Biochemist: The target is the bacterial ribonuclease VapC: MEVSGVCVDTSAYSHLKRGRDTLRLRLEEADSVYVPATVLGELFAGFEQGARRDENALELREFLLQPAVTVVSADENVAERYGKVVQQLRAQGTPIPTNDIWVSAAALETGSRLLSYDSHFEHVPGLIVESP

The starting minibinder is: MNVVLPDEFFEEIESSEEDPDELHERKSKELFERLAIARGAKSAAELGPGRLAFFLVFNRMQYKEYKRRKRREEGGEEDEEQ

Computed backbone of the complex, before any changes:
């Protein structure tokens, strides 16, 4: 598995949707783009709060259909990684939101760099975070 | 606006003397403008920056897949030994 893959969280998706060029260009450099299922859950939940639910969902589905874009399920391997990250954060005394732990586990398990603008991920050992 | 591009689109880029990355982006933006107008917008700007960004990423991924496929076709004769 190559290190050239990137993982995107909810904050990165939102910046891409708003047209942040530095993020777009970073995504264009990557060979693979991973989207954790937890991030999809957050996005769909957010769409339910707004007036443009169907349009936003269609946009996301079109993004997910791109050939280099893969949804990362919370399978047994990601779940095992999740457990290791939970223990590491406990040992450090640096809790972060549960959804961020799932995102971290997906990025670690795919060997990808996480594209995010959320500072919580700074606490996760071994996770390389970029905020382009 | 996920539009599957024909090989001819990428062949024009590869045959040009211009930098391929710069030319691909320019041609993709030009295509986005034409598609926006064809769908009734006055200009691409009416669709917003997110639609352009998604379109550009999608087209870049297609270009990279085109290049990977062409490399496999050129290297496929070598890989037949396996």
């Amino acid at each position: 598995m190559e290190v050239s893959g990137v993982c995107v969280d909810t904050s990165a998706y939102s910046h891409l949707k708003r047209g942040r060029d530095t993020l777009r260009l970073r995504l264009e450099e990557a060979d693979s783009v991973y989207v954790p299922a937890t991030v999809l859950g957050e996005l769909f939940a957010g769409f339910e709060q707004g007036a443009r639910r169907d349009e936003n969902a269609l946009e996301l589905r079109e993004f997910l259909l791109q050939p280099a874009v893969t949804v990362v399920s919370a399978d047994e391997n990601v779940a095992e990684r999740y457990g290791k990250v939970v223990q590491q954060l406990r040992a450090q005394g640096t809790p972060i939101p549960t959804n961020d732990i799932w995102v971290s586990a997906a990025a670690l398990e795919t060997g990808s760099r996480l594209l995010s603008y959320d500072s919580h991920f700074e606490h996760v050992p071994g996770l390389i975070v970029e905020s382009p | 606006m996920n539009v599957v591009l024909p090989d001819e689109f990428f062949e024009e880029i590869e045959s040009s003397e211009e930098d391929p990355d710069e030319l691909h982006e320019r041609k993709s933006k030009e295509l986005f403008e034409r598609l926006a107008i064809a769908r009734g917008a006055k200009s691409a700007a009416e669709l917003g920056p997110g639609r352009l960004a998604f379109f550009l990423v999608f087209n870049r991924m297609q270009y990279k897949e085109y290049k990977r496929r062409k490399r496999r076709e050129e290297g496929g004769e070598e890989d037949e030994e396996q």

Structural biologist: The structures and binding effects here are all model predictions, so experiments might show something different.

Biochemist: What happens with L56N in the binder?

Structural biologist: It underperforms badly in silico. L56, in the binder's third helix, rests against the target's R24. With asparagine there, the binder has no reliable placement, so there are no new contacts to describe. Arginine has a hydrocarbon stretch below its charged tip, and leucine probably covers it better than a short polar amide can.

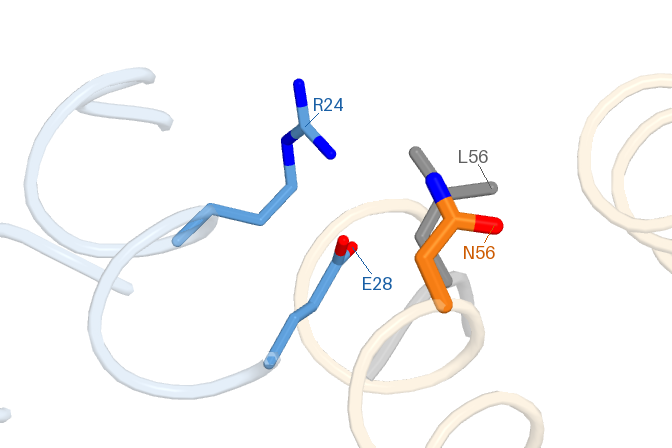
L56N near the target's R24 and E28, with the old side chain gray, the new one orange and target residues blue. Throughout, dashed lines are the polar contacts of just the one model drawn; the discussion ignores those that don't recur across predictions.

Biochemist: And F54D, in the same helix?

Structural biologist: The modelled interface deteriorates severely. The binder's F54 lies against the target's Y13, L16, K17 and E59, whereas the aspartate mutant has no trustworthy bound arrangement. I infer that this patch needs a broad nonpolar surface. Aspartate takes that away and may also bring a negative charge close to E59.

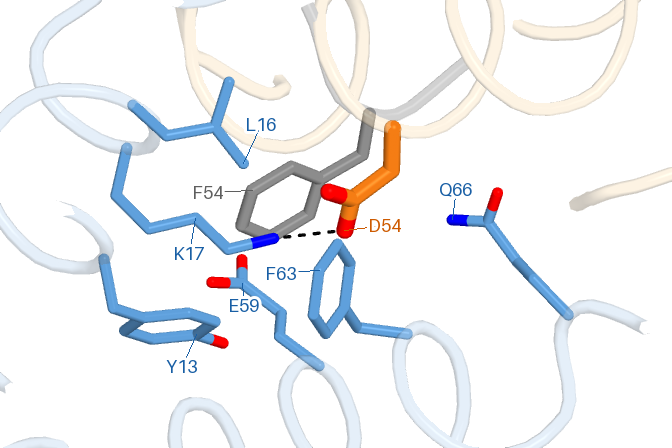
F54D among the target's Y13, L16, K17, E59, F63 and Q66.

Biochemist: What does M61A do?

Structural biologist: It performs about as well as the starting design, which remains the current lead. The binder's M61 reaches the target's Q66, A68 and V69, while alanine makes no consistent contact. The binder's F54 also loses the target's K17 but gains a backbone hydrogen bond involving the target's Q66. Either that compensates, or the methionine contributes less than its contacts suggest.

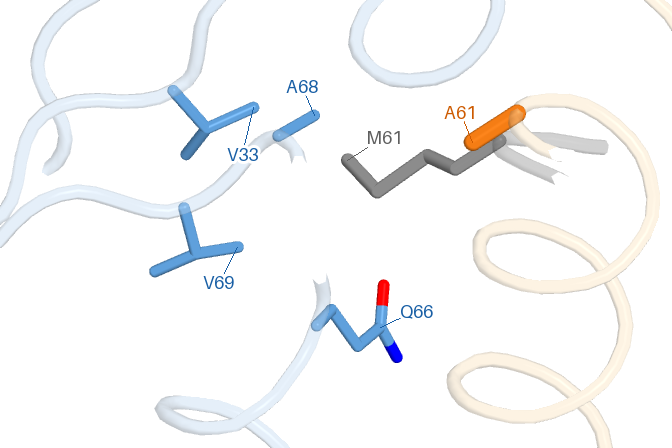
M61A beside the target's V33, Q66, A68 and V69.

Biochemist: How does G50E fare?

Structural biologist: It is predicted to weaken binding sharply. G50, near the start of the binder's third helix, makes a backbone-to-backbone hydrogen bond with the target's K17. The glutamate mutant cannot be placed with confidence. Glycine lets two chains approach closely, so a side chain may get in the way, and a negative one could also be repelled by the target's E59.

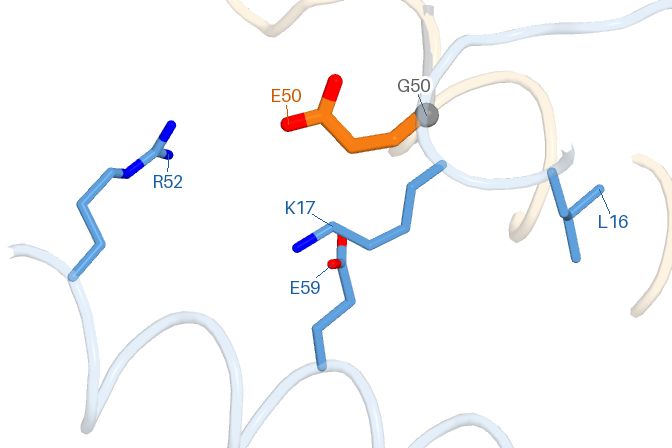
G50E near the target's L16, K17, R52 and E59.

Biochemist: Back at binder position 56, what about L56D?

Structural biologist: This mutant falls far below the current lead in silico. Leucine's packing against the target's R24 again gives way to an uncertain binding mode. Aspartate could in principle pair with arginine, but since it fares as poorly as asparagine, nonpolar contact seems to be what counts here.

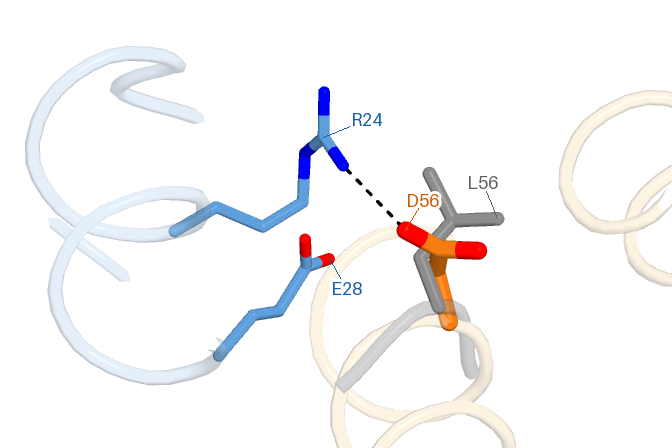
L56D beside the target's R24 and E28.

Biochemist: What comes of A53Q?

Structural biologist: The modelled interface deteriorates. The binder's A53, also in the third helix, only grazes the target's L16, G19 and R24. Glutamine packs against them and hydrogen-bonds to the target's G19 backbone, D21 and R24. Those added contacts don't explain the decline. Perhaps the space is tight, or the bonds fail to repay the cost of stripping water from the amide.

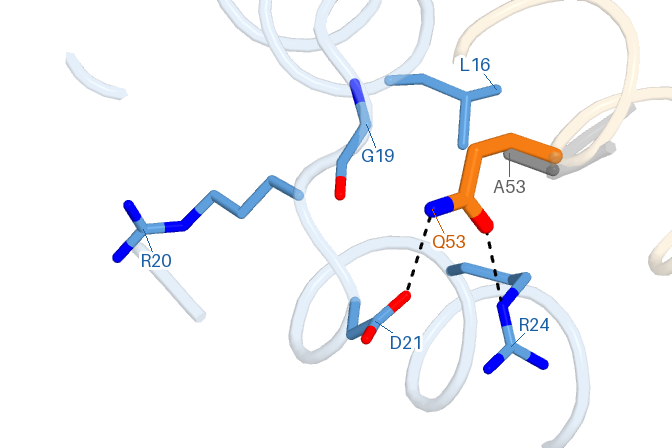
A53Q with the target's L16, G19, R20, D21 and R24.

Biochemist: How about G50S?

Structural biologist: It underperforms in silico. Serine keeps glycine's backbone bond to the target's K17, packs against that residue and hydrogen-bonds to the target's E59. The binder's R60 also gains a salt bridge to the target's E28. However, the binder's F54 loses the target's K17, and its M61 loses the target's V69. Even a small side chain here may shift the helix.

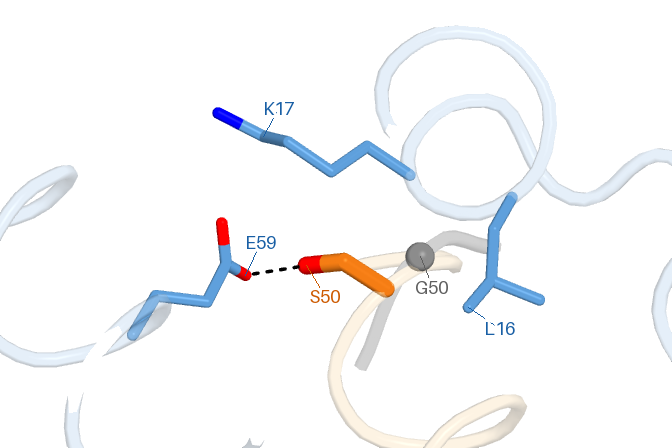
G50S next to the target's L16, K17 and E59.

Biochemist: And G50W?

Structural biologist: Predicted binding weakens. Tryptophan lies against the target's K17 and E59 and hydrogen-bonds to the latter, but glycine's backbone bond is gone. The binder's V57, R60 and R68 pick up the target's L27, E28 and D31, respectively, while its F54 loses both K17 and E59. Glutamate, serine and tryptophan all do worse than glycine, which suggests this spot is best left without a side chain.

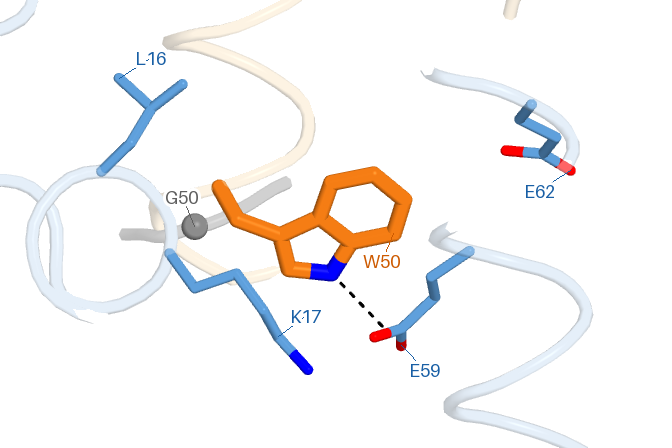
G50W against the target's L16, K17, E59 and E62.

Biochemist: What is the result for R51P?

Structural biologist: It outperforms the starting design in silico and becomes the current lead. The binder's R51 forms a salt bridge with the target's E59, which proline only brushes, so the contacts don't account for the gain. Proline often suits the first turn of a helix, where its missing backbone NH costs little. It may steady the start of the third helix.

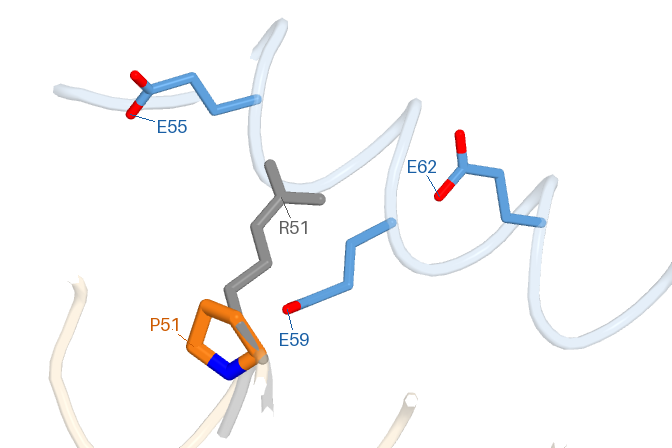
R51P near the target's E55, E59 and E62.

Biochemist: With that proline in place, what does F58L do?

Structural biologist: The modelled interface improves greatly, making R51P/F58L the current lead. Leucine, midway along the binder's third helix, touches the target's E62, F63 and Q66, just as phenylalanine does. The differences lie elsewhere. The binder's P49 moves from the target's R18 to G19, and its A53 settles against the target's G19 and R24. The binder's G50 loses its backbone bond to the target's K17, and its M61 leaves the target's A68. My inference is that the smaller, still nonpolar side chain lets the helix sit more comfortably.

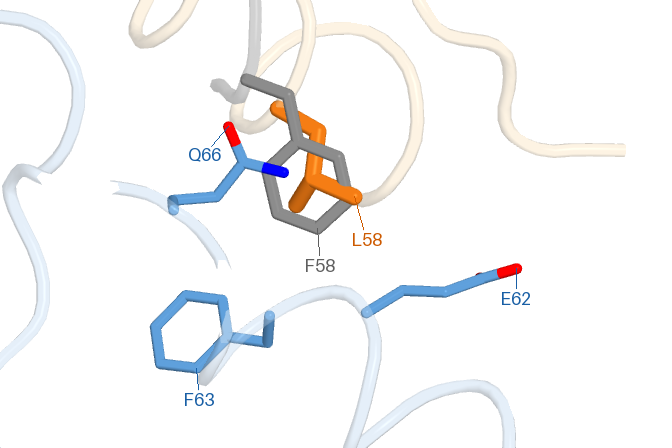
F58L against the target's E62, F63 and Q66.

Biochemist: Further along that helix, how does E65V compare?

Structural biologist: It is predicted to weaken binding relative to the current lead. The binder's E65 packs against P67 in a target loop, and so does valine, so the contacts offer no explanation. Valine branches right beside the backbone and generally suits a helix less well than glutamate, which could be the cost.

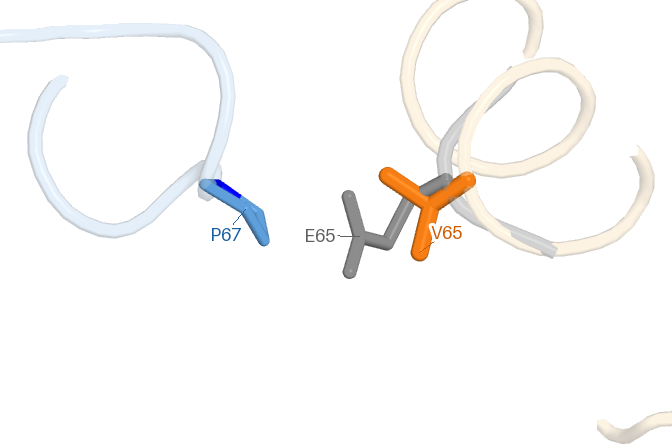
E65V beside the target's P67.

Biochemist: What about E25L, in the binder's second helix?

Structural biologist: The modelled interface is essentially as good as before, and the current lead stays. The binder's E25 forms a salt bridge with the target's R24 but also sits near the like-charged E28 of the target. Leucine just skims R24, and the binder's A53 loses its contact with that arginine. Removing an attraction and a repulsion together may roughly cancel out.

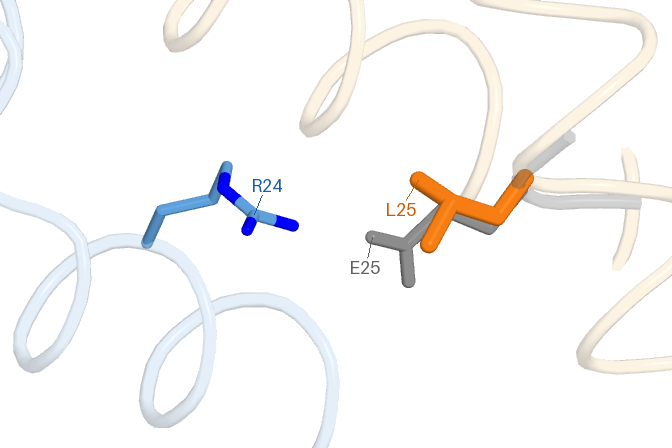
E25L next to the target's R24.

Biochemist: And E65I?

Structural biologist: It underperforms by a wide margin in silico. Where glutamate packs on the target's P67, isoleucine makes only glancing contact with P67 and A68. The binder's M61, K64 and R68 gain the target's A68, E29 and D31, respectively. Further back, though, the binder's A53 loses the target's G19 and R24, and its V57 loses the target's L16. Isoleucine branches like valine, so both may disturb the helix, here seemingly at the expense of its earlier turns.

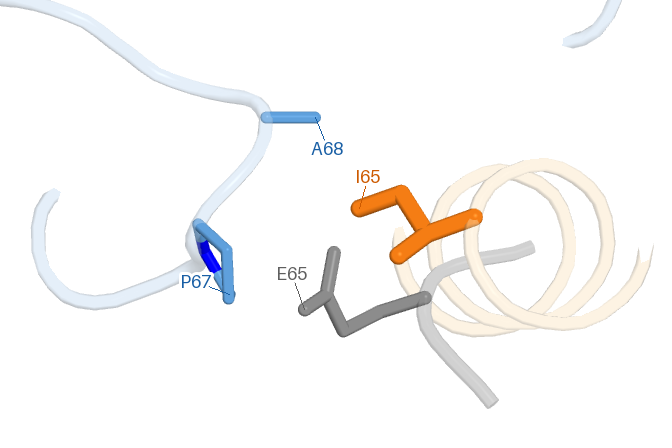
E65I near the target's P67 and A68.

Biochemist: Where does E25Y land?

Structural biologist: About level with the current lead in silico, so it isn't carried forward. Like leucine, tyrosine gives up the salt bridge for a faint touch on the target's R24, and the binder's A53 again loses that residue. With acidic, aliphatic and aromatic side chains performing alike, binder position 25 looks tolerant.

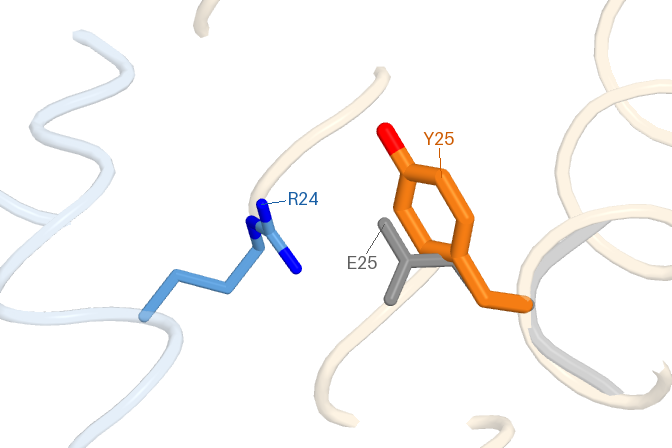
E25Y beside the target's R24.

Biochemist: What is the effect of V57W?

Structural biologist: A large drop in predicted binding. The binder's V57 fits against the target's L16, R24 and L27. Tryptophan keeps R24 and L27 but trades L16 for the target's F63, Q66 and V69, and the binder's M61 gains the target's E28. Meanwhile the binder's P49, A53 and F54 lose the target's G19, R24 and Y13, respectively. The bulky ring probably props the start of the helix away from the surface.

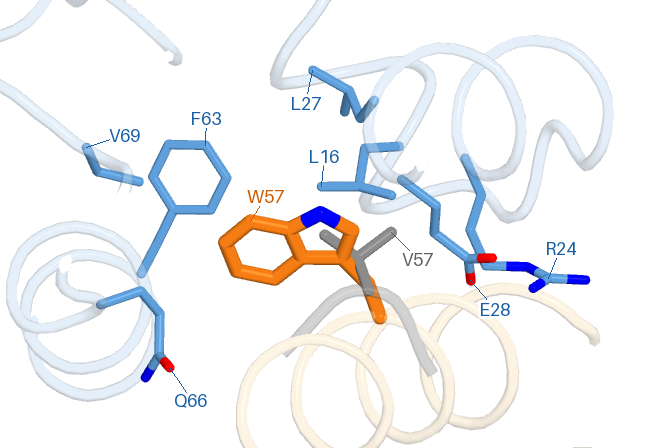
V57W among the target's L16, R24, L27, E28, F63, Q66 and V69.

Biochemist: How does N2H do, near the binder's N-terminus?

Structural biologist: Predicted binding hardly changes, so the current lead keeps its asparagine. The binder's N2 sits in a loop, where it packs against the target's E62 and hydrogen-bonds to it. Histidine retains the packing without the bond, which suggests that the bond contributes little.

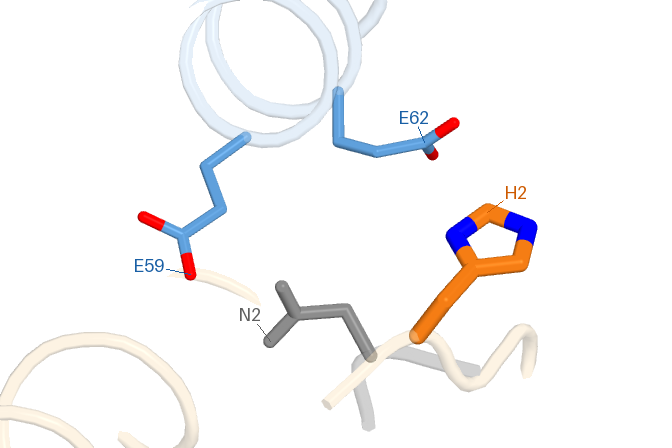
N2H near the target's E59 and E62.

Biochemist: What happens with A53W?

Structural biologist: The modelled interface deteriorates markedly. In the current lead, the binder's A53 nestles against the target's G19 and R24. Tryptophan keeps those contacts, reaches the target's D21 and hydrogen-bonds to the G19 backbone. As with glutamine, extra contacts accompany a poorer result without explaining it. Both mutants fit the idea that a small residue lets the helix lie close to this target loop.

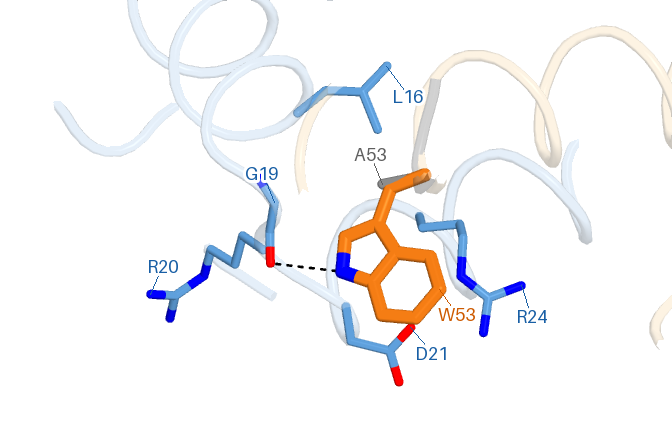
A53W with the target's L16, G19, R20, D21 and R24.

Biochemist: And R60Y?

Structural biologist: It underperforms the current lead in silico. Arginine and tyrosine at this third-helix position both pack against the target's E28, but tyrosine offers the acid no positive charge. The binder's K64 also loses its hydrogen bond to the target's E29 backbone, and its A53 loses the target's R24. The binder's E25 is no longer close to E28, but that relief evidently isn't enough. A flexible, basic side chain probably suits this acidic stretch better.

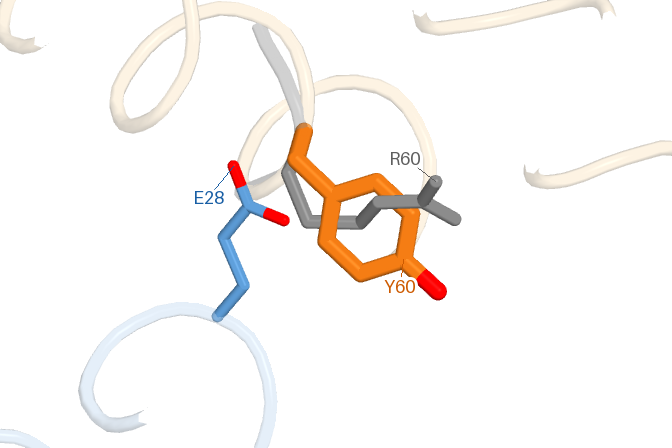
R60Y against the target's E28.

Biochemist: Which design comes out best overall?

Structural biologist: R51P/F58L, which far outperforms the starting design in silico and has a confidently predicted interface. Its sequence is: MNVVLPDEFFEEIESSEEDPDELHERKSKELFERLAIARGAKSAAELGPGPLAFFLVLNRMQYKEYKRRKRREEGGEEDEEQ

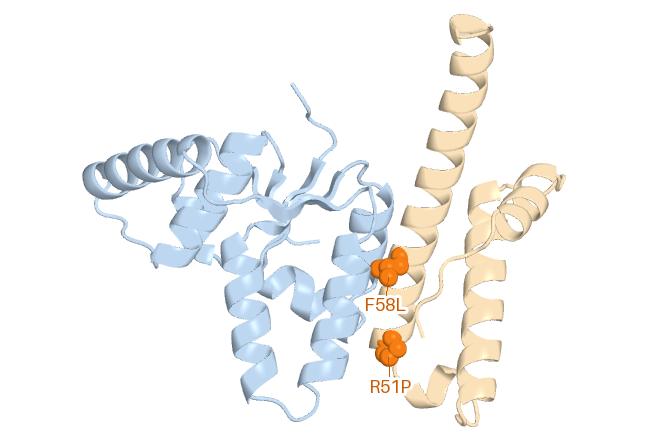
The whole final complex, with the target pale blue, the binder pale orange and the side chains that differ from the start as orange spheres.

Biochemist: So what does this target want from a binder?

Structural biologist: The predictions favor a closely seated helix with a nonpolar face. The binder's F54 supplies a broad ring for the target's Y13, L16, K17, E59 and F63, and its L56 covers the target's R24. Compact hydrophobic residues complete the face, with the binder's V57 against the target's L16, R24 and L27, and its L58 against the target's E62, F63 and Q66.

At the start of that helix, the models prefer glycine at binder position 50, proline at 51 and alanine at 53. Further along, the binder's R60 and K64 offer basic side chains to the target's acidic stretch from E28 to D31, although K64 itself is untested. Glutamate at binder position 65 suits the spot beside the target's P67. Binder positions 2, 25 and 61 tolerate the replacements tried.

The predictions argue against aspartate at binder position 54, short polar residues at 56, added bulk at 50, 53 or 57, tyrosine at 60, and valine or isoleucine at 65. On this surface, they favor side chains that let the helix fit over those that simply add contacts.